The target is an endonuclease domain-containing protein from Actinomycetes, possibly a single domain of it: MGRVDMLVGSRLVIEVDSVAHHTDASAYSNDRRRDLELVSRGYLVVRITWHQVMYDWERVEQHILEIVGAGDHLGRVRAA

The starting binder is a nanobody (VHH): DVQLVESGGGLVQAGGSLGLSCAASGTDFLVLLTGWYRQAPGKQREMVATSALDGDTNYADSAKGRFTISRDNAKNTVYLQMNSLKPEDTAVYYCNYRLLSPSPPLGNYWGQGTQVTVSS

Residues are numbered sequentially along each chain, not by an antibody scheme. The target site is largely hydrophobic, with helical residues including Trp50, Val53, Met54, Tyr55, Trp57, Glu61 and Ile64 beside strand residues Val4, Met6, Val8, Ile14 and Val16. The nanobody meets it with its three binding loops, CDR1 to CDR3, and is the initial lead. All structures and outcomes here are computed, not measured.

## Design 1

What happens with the CDR3 replacements Leu106Tyr and Asn108Val?

Prediction: The design scores below the current lead. Leu106 rests against target Trp57, Val60, Glu61 and Ile64, and Asn108 against Trp57. The variant has no reliable pose; tyrosine may be too bulky for this helix face.

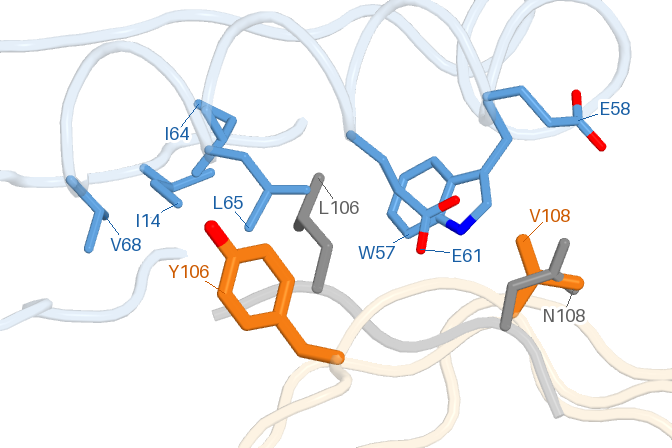
Leu106Tyr and Asn108Val overlaid on the lead's pose near target Trp57, Glu61 and Ile64, with old side chains gray, new ones orange and target residues blue. Each close-up shows one of several predicted models, with close polar atoms joined by dashes; some don't hold up in repeat predictions, and the text doesn't count them.

## Design 2

How do Arg98Ile and Gly107Val, both in CDR3, fare?

Prediction: The modelled interaction gets weaker, and placement becomes uncertain. Arg98 hydrogen-bonds to the backbone of target Val53 and Met54 and lies against Trp57, which Gly107's backbone also bonds. Isoleucine cannot make arginine's bonds, and valine may restrict the loop.

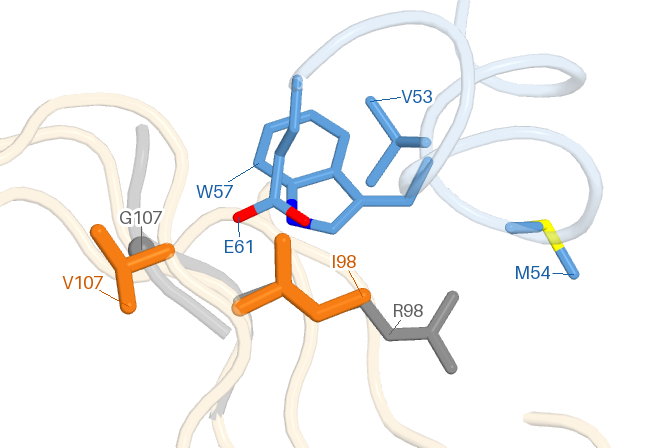
Arg98Ile and Gly107Val on the lead's pose, with target Val53, Met54 and Trp57.

## Design 3

What follows from Leu30Met in CDR1 with Arg98Tyr?

Prediction: This pair scores below the lead, with no dependable pose. Leu30 only grazes target Val4, so the likelier cost is losing arginine's bonds to the target backbone.

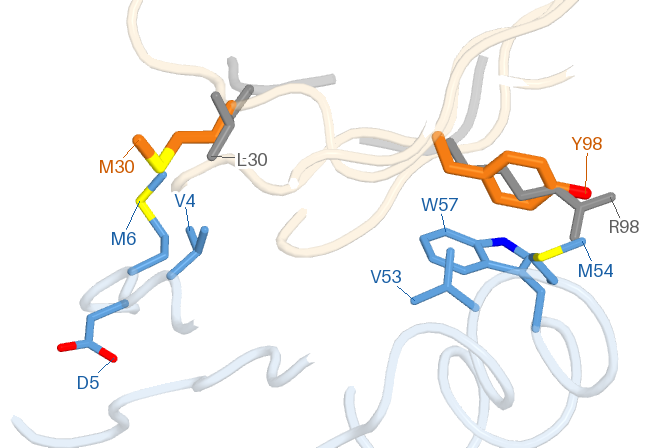
Leu30Met and Arg98Tyr with target Val4, Val53, Met54 and Trp57.

## Design 4

What if Arg98Tyr accompanies Leu106Val?

Prediction: The modelled interaction weakens. Both original residues touch target Trp57, and the variant cannot be placed confidently. With Arg98 also gone, valine's own effect is unknown.

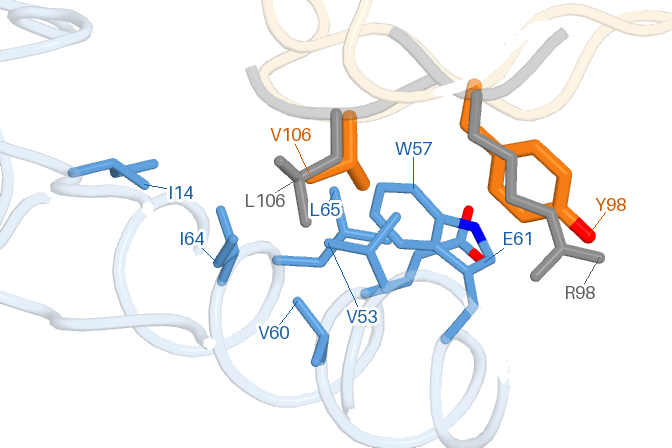
Arg98Tyr and Leu106Val with target Val53, Trp57 and Ile64.

## Design 5

Where does Leu32Trp in CDR1, with Asn108Ser, rank?

Prediction: It scores below the lead and finds no convincing pose. Leu32 nestles among target Val16, Trp50, Val53 and Trp57, where tryptophan may not fit. Asn108's contact with Trp57 is also at stake.

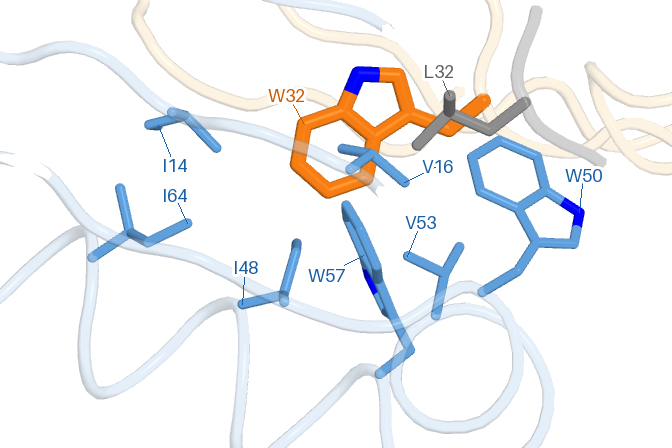
Leu32Trp with target Val16, Trp50, Val53 and Trp57.

## Design 6

What do Leu30Ala and the CDR3 replacement Ser101Ile do?

Prediction: The modelled interaction gets weaker, without a trustworthy pose. Leu30 merely brushes target Val4, and Ser101 brushes Met6 and Val8, so the contacts do not explain the loss.

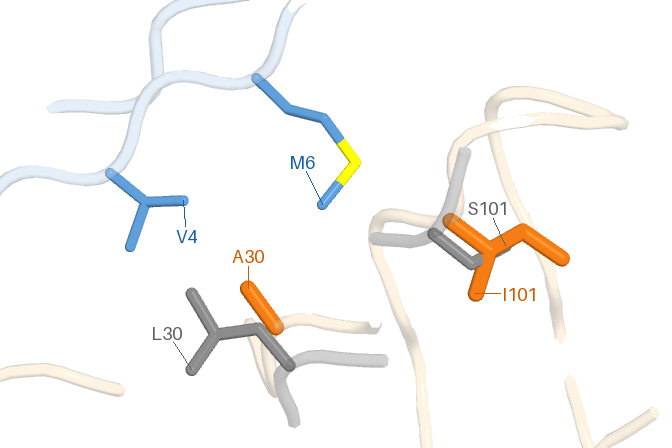
Leu30Ala and Ser101Ile with target Val4 and Met6.

## Design 7

How does Leu32Val combine with Arg98Leu?

Prediction: The result scores below the lead, its pose uncertain. Valine may underfill the hollow by target Val16 and Trp50, while leucine cannot reproduce Arg98's hydrogen bonds.

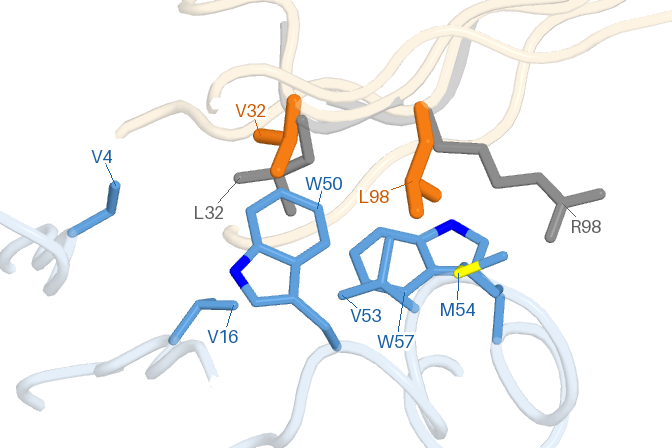
Leu32Val and Arg98Leu on the lead's pose, with target Val16, Trp50, Val53 and Met54.

## Design 8

What comes of Pro104Ser and Leu106Ala in CDR3?

Prediction: The design scores above the lead and replaces it. Alanine gives up target Val60 but keeps Trp57, Glu61 and Ile64, and binder Leu100 now reaches Trp57. Neither residue at 104 makes a lasting contact. A smaller side chain or looser loop may let CDR3 settle better.

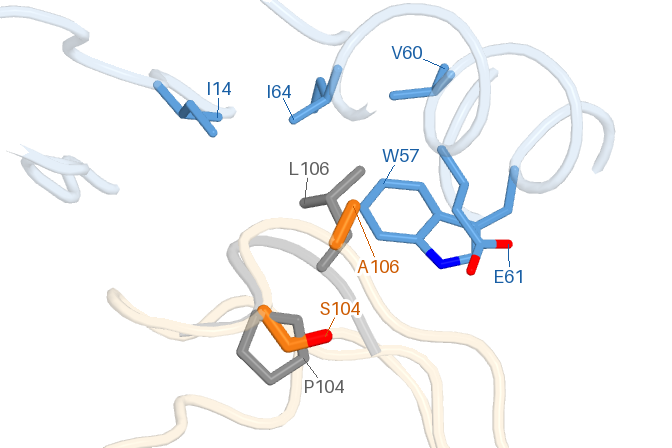
Pro104Ser and Leu106Ala with target Trp57, Val60, Glu61 and Ile64.

## Design 9

What is the effect of Val31Thr in CDR1 and Asp56Glu in CDR2?

Prediction: The design scores level with the lead, which stays. Neither position consistently touches the target before or after, probably explaining the tolerance.

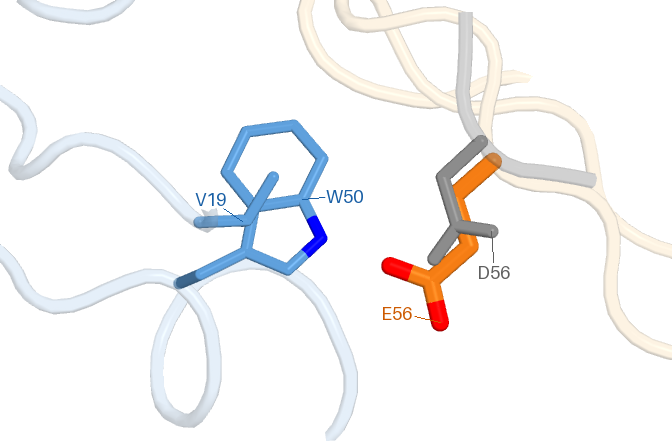
Asp56Glu with target Val19 and Trp50.

## Design 10

How do the CDR3 neighbours Leu100Phe and Ser101Glu perform?

Prediction: The modelled interaction gets much weaker, with no reliable placement. Leu100 fits against target Met6, Ile14 and Trp57. A ring could crowd that space, and glutamate would put a charge near hydrophobic Met6 and Val8.

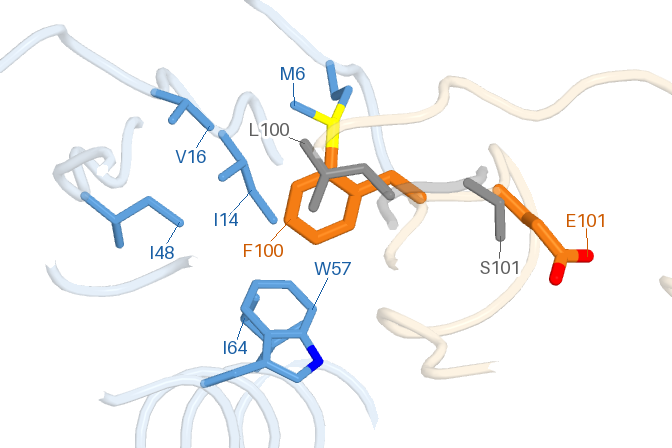
Leu100Phe and Ser101Glu with target Met6, Ile14 and Trp57.

## Design 11

What happens when Pro105Gly joins Asn108Ser in CDR3?

Prediction: The design scores far above the lead and takes over. Proline's packing on target Val8 and Ile64 fades to a light touch. Position 108 trades contact with Trp57 and a hydrogen bond to Glu58 for a backbone bond to Glu61.

Binder Pro102 gains a backbone-to-backbone bond with target Gly9, and binder Leu53 meets Val4, though Leu100 leaves Trp57. Glycine's flexibility may permit this rearrangement. Asn108Ser also appeared in design 5, so its value may depend on context.

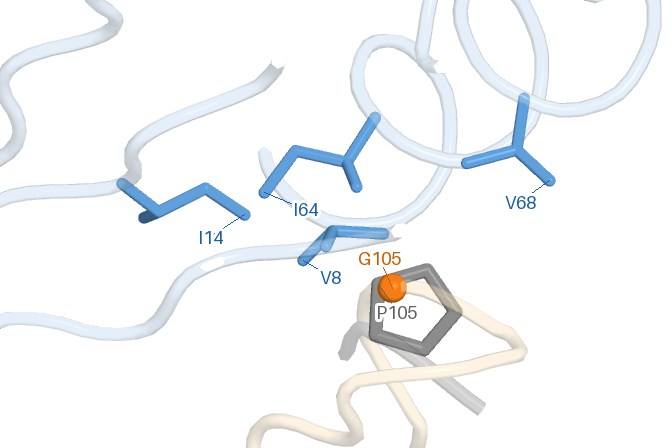
Pro105Gly with target Val8, Ile64 and Val68.

## Design 12

What about Asp54Asn in CDR2 with Ser108Thr?

Prediction: The modelled interaction gets stronger, making this the current lead. Binder residue 54, now neutral, moves from target Met1 to Trp50. Thr108 keeps the backbone bond to Glu61 and adds side-chain bonds to Trp57 and Glu61, while Gly107 loses its bond to Trp57. Threonine's methyl may help orient its hydroxyl, but either replacement could supply the gain.

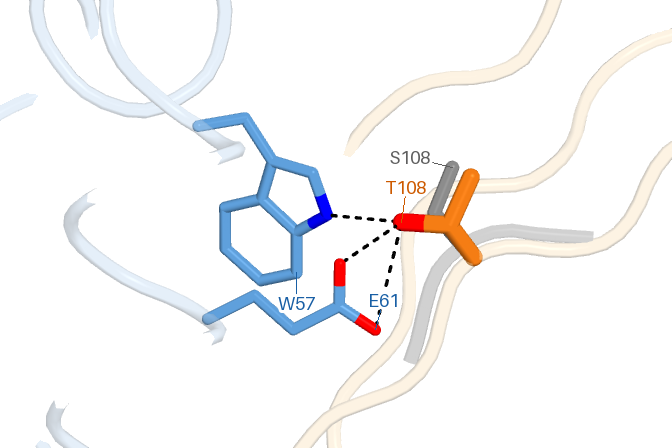
Ser108Thr with target Trp57 and Glu61.

## Design 13

How do Leu53Ile in CDR2 and Arg98His compare with the lead?

Prediction: They score below it. Ile53 keeps target Trp50 but loses Val4. His98 still lies against Trp57 but no longer bonds the backbone of target Val53 and Met54, probably because it is too short.

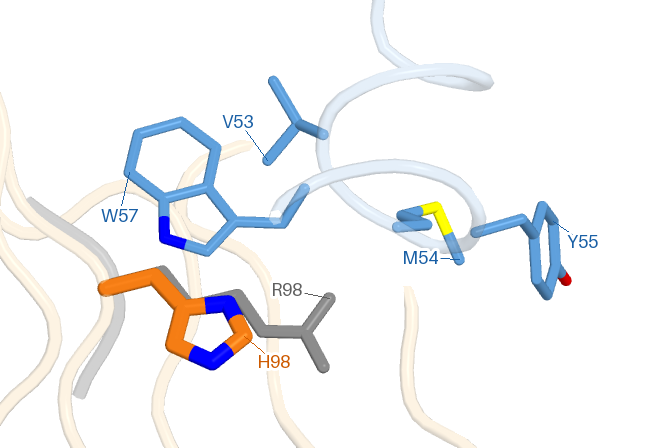
Arg98His with target Val53, Met54 and Trp57.

## Design 14

What results from Asn58Asp in CDR2 and Gly107Asn?

Prediction: The modelled interaction is far weaker, and the pose unresolved. Asn58 hydrogen-bonds to target Tyr55, while Gly107 skims Trp57 and Glu61. As in design 2, the loop may need glycine, though the added charge at 58 could also matter.

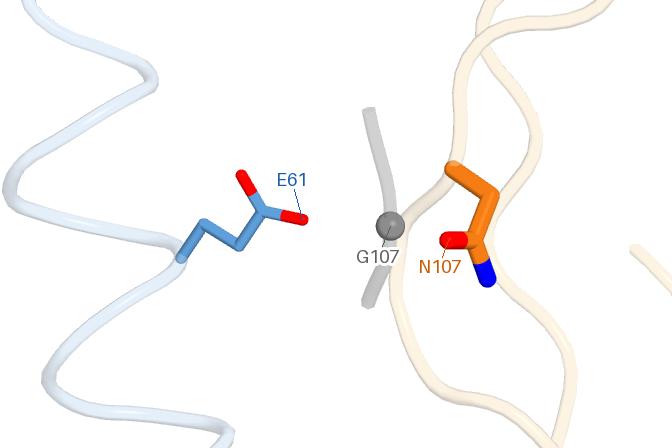
Gly107Asn with target Glu61.

## Design 15

How does Asp28Leu in CDR1 fare with Ala106His?

Prediction: The pair scores far below the lead and cannot be placed reliably. Asp28 hardly reaches target Met6, whereas Ala106 sits against Trp57, Glu61 and Ile64. Histidine, like tyrosine earlier, may be too large there.

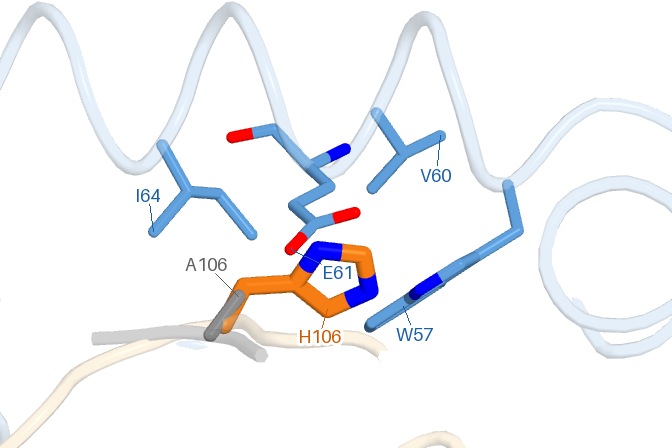
Ala106His on the lead's pose, with target Trp57, Glu61 and Ile64.

## Design 16

What do Leu32Ile and Ser104Phe bring?

Prediction: The modelled interaction is about unchanged, so the lead stays. Ile32 keeps target Trp50, Val53 and Trp57 but loses Val16. Phe104, like serine, only skims Leu65 and Val68. Binder Leu30 gains target Met6 and Leu33 gains Val53, perhaps offsetting the losses, which include binder Leu53's contact with Val4.

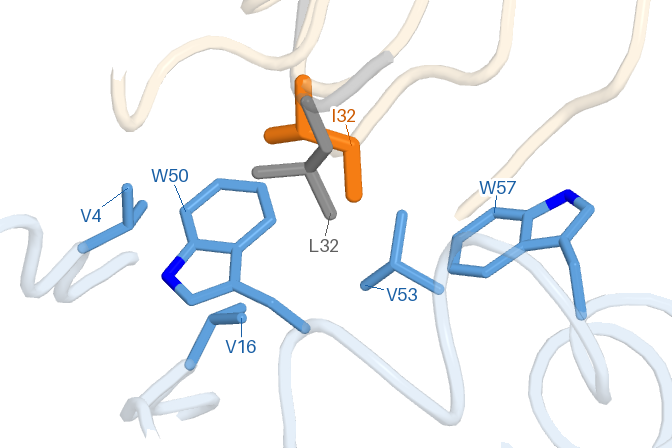
Leu32Ile with target Val16, Trp50, Val53 and Trp57.

## Design 17

What follows from Leu33Glu in CDR1 and Ser101Pro?

Prediction: The design scores far below the lead, with no settled pose. Leu33 covers target Met54, a poor partner for a carboxylate. Ser101 hardly touches Met6 and Val8, but proline could distort the loop.

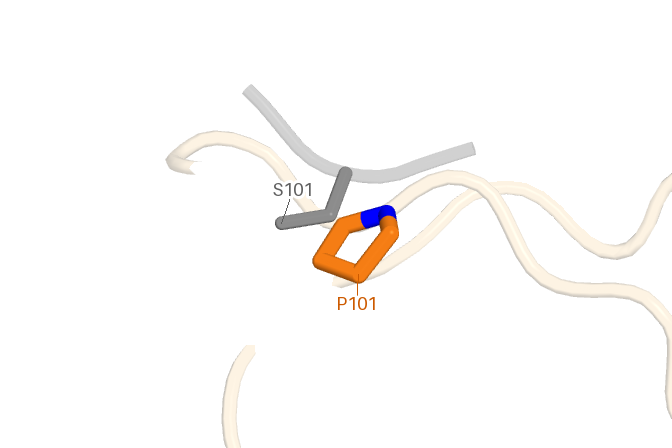
Ser101Pro on the lead's pose, with no target residue near enough to draw.

## Design 18

How do Asn58Pro and the CDR3 replacement Ser103Lys rank?

Prediction: They score about even with the lead, which stays. Proline drops the hydrogen bond to target Tyr55, suggesting that it is dispensable. Position 103 remains peripheral, brushing Val68 and His73 but no longer Val8.

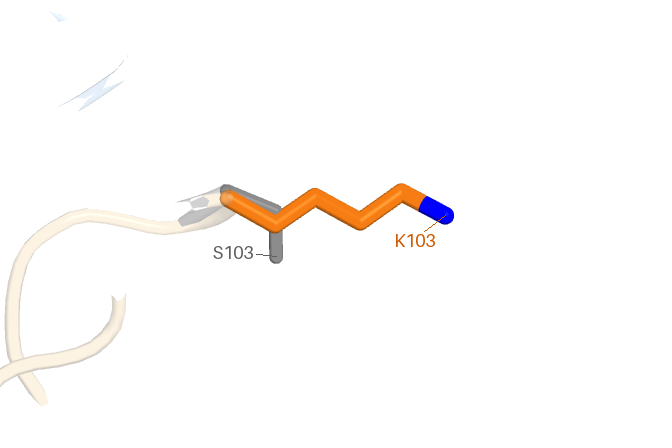
Ser103Lys, with no target residue near enough to draw.

## What this target wants

Design 12 is the best overall, scoring far above the start with a confidently predicted interface. It carries Asp54Asn, Pro104Ser, Pro105Gly, Leu106Ala and Asn108Thr.

Its sequence is: DVQLVESGGGLVQAGGSLGLSCAASGTDFLVLLTGWYRQAPGKQREMVATSALNGDTNYADSAKGRFTISRDNAKNTVYLQMNSLKPEDTAVYYCNYRLLSPSSGAGTYWGQGTQVTVSS

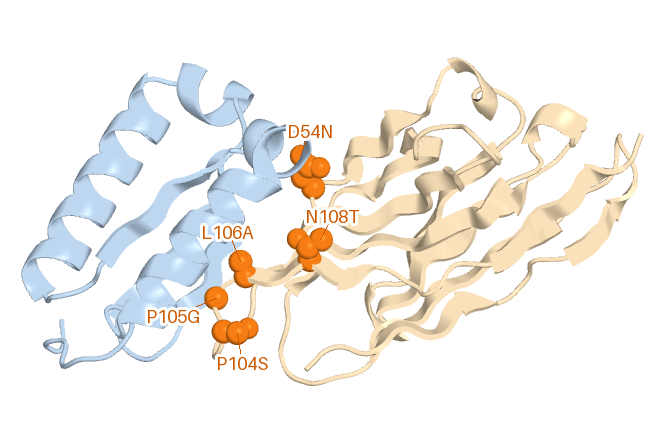
The final complex, with the target pale blue, the binder pale orange and side chains that differ from the start as orange spheres.

Replacements came in pairs, so individual preferences are inferred. The predictions favor medium-sized aliphatic side chains over the target's hydrophobic surface: leucine or isoleucine at binder position 32 among Trp50, Val53 and Trp57, and leucines at 33 on Met54, at 53 on Val4 and Trp50, and at 100 on Met6 and Ile14. They favor arginine at 98, reaching the backbone of target Val53 and Met54; every design without it scores lower.

In CDR3, they favor small residues at 105 to 107, with Ala106 against the target helix, Pro102's backbone bonding target Gly9, and Thr108 bonding Trp57 and Glu61. In CDR2, the best design sets a neutral Asn54 against target Trp50. Binder positions 31, 56, 58, 103 and 104 tolerate at least some change.

The predictions disfavor designs with rings at 32, 100 or 106, a negative charge at 33, or replacements of Ser101 or Gly107.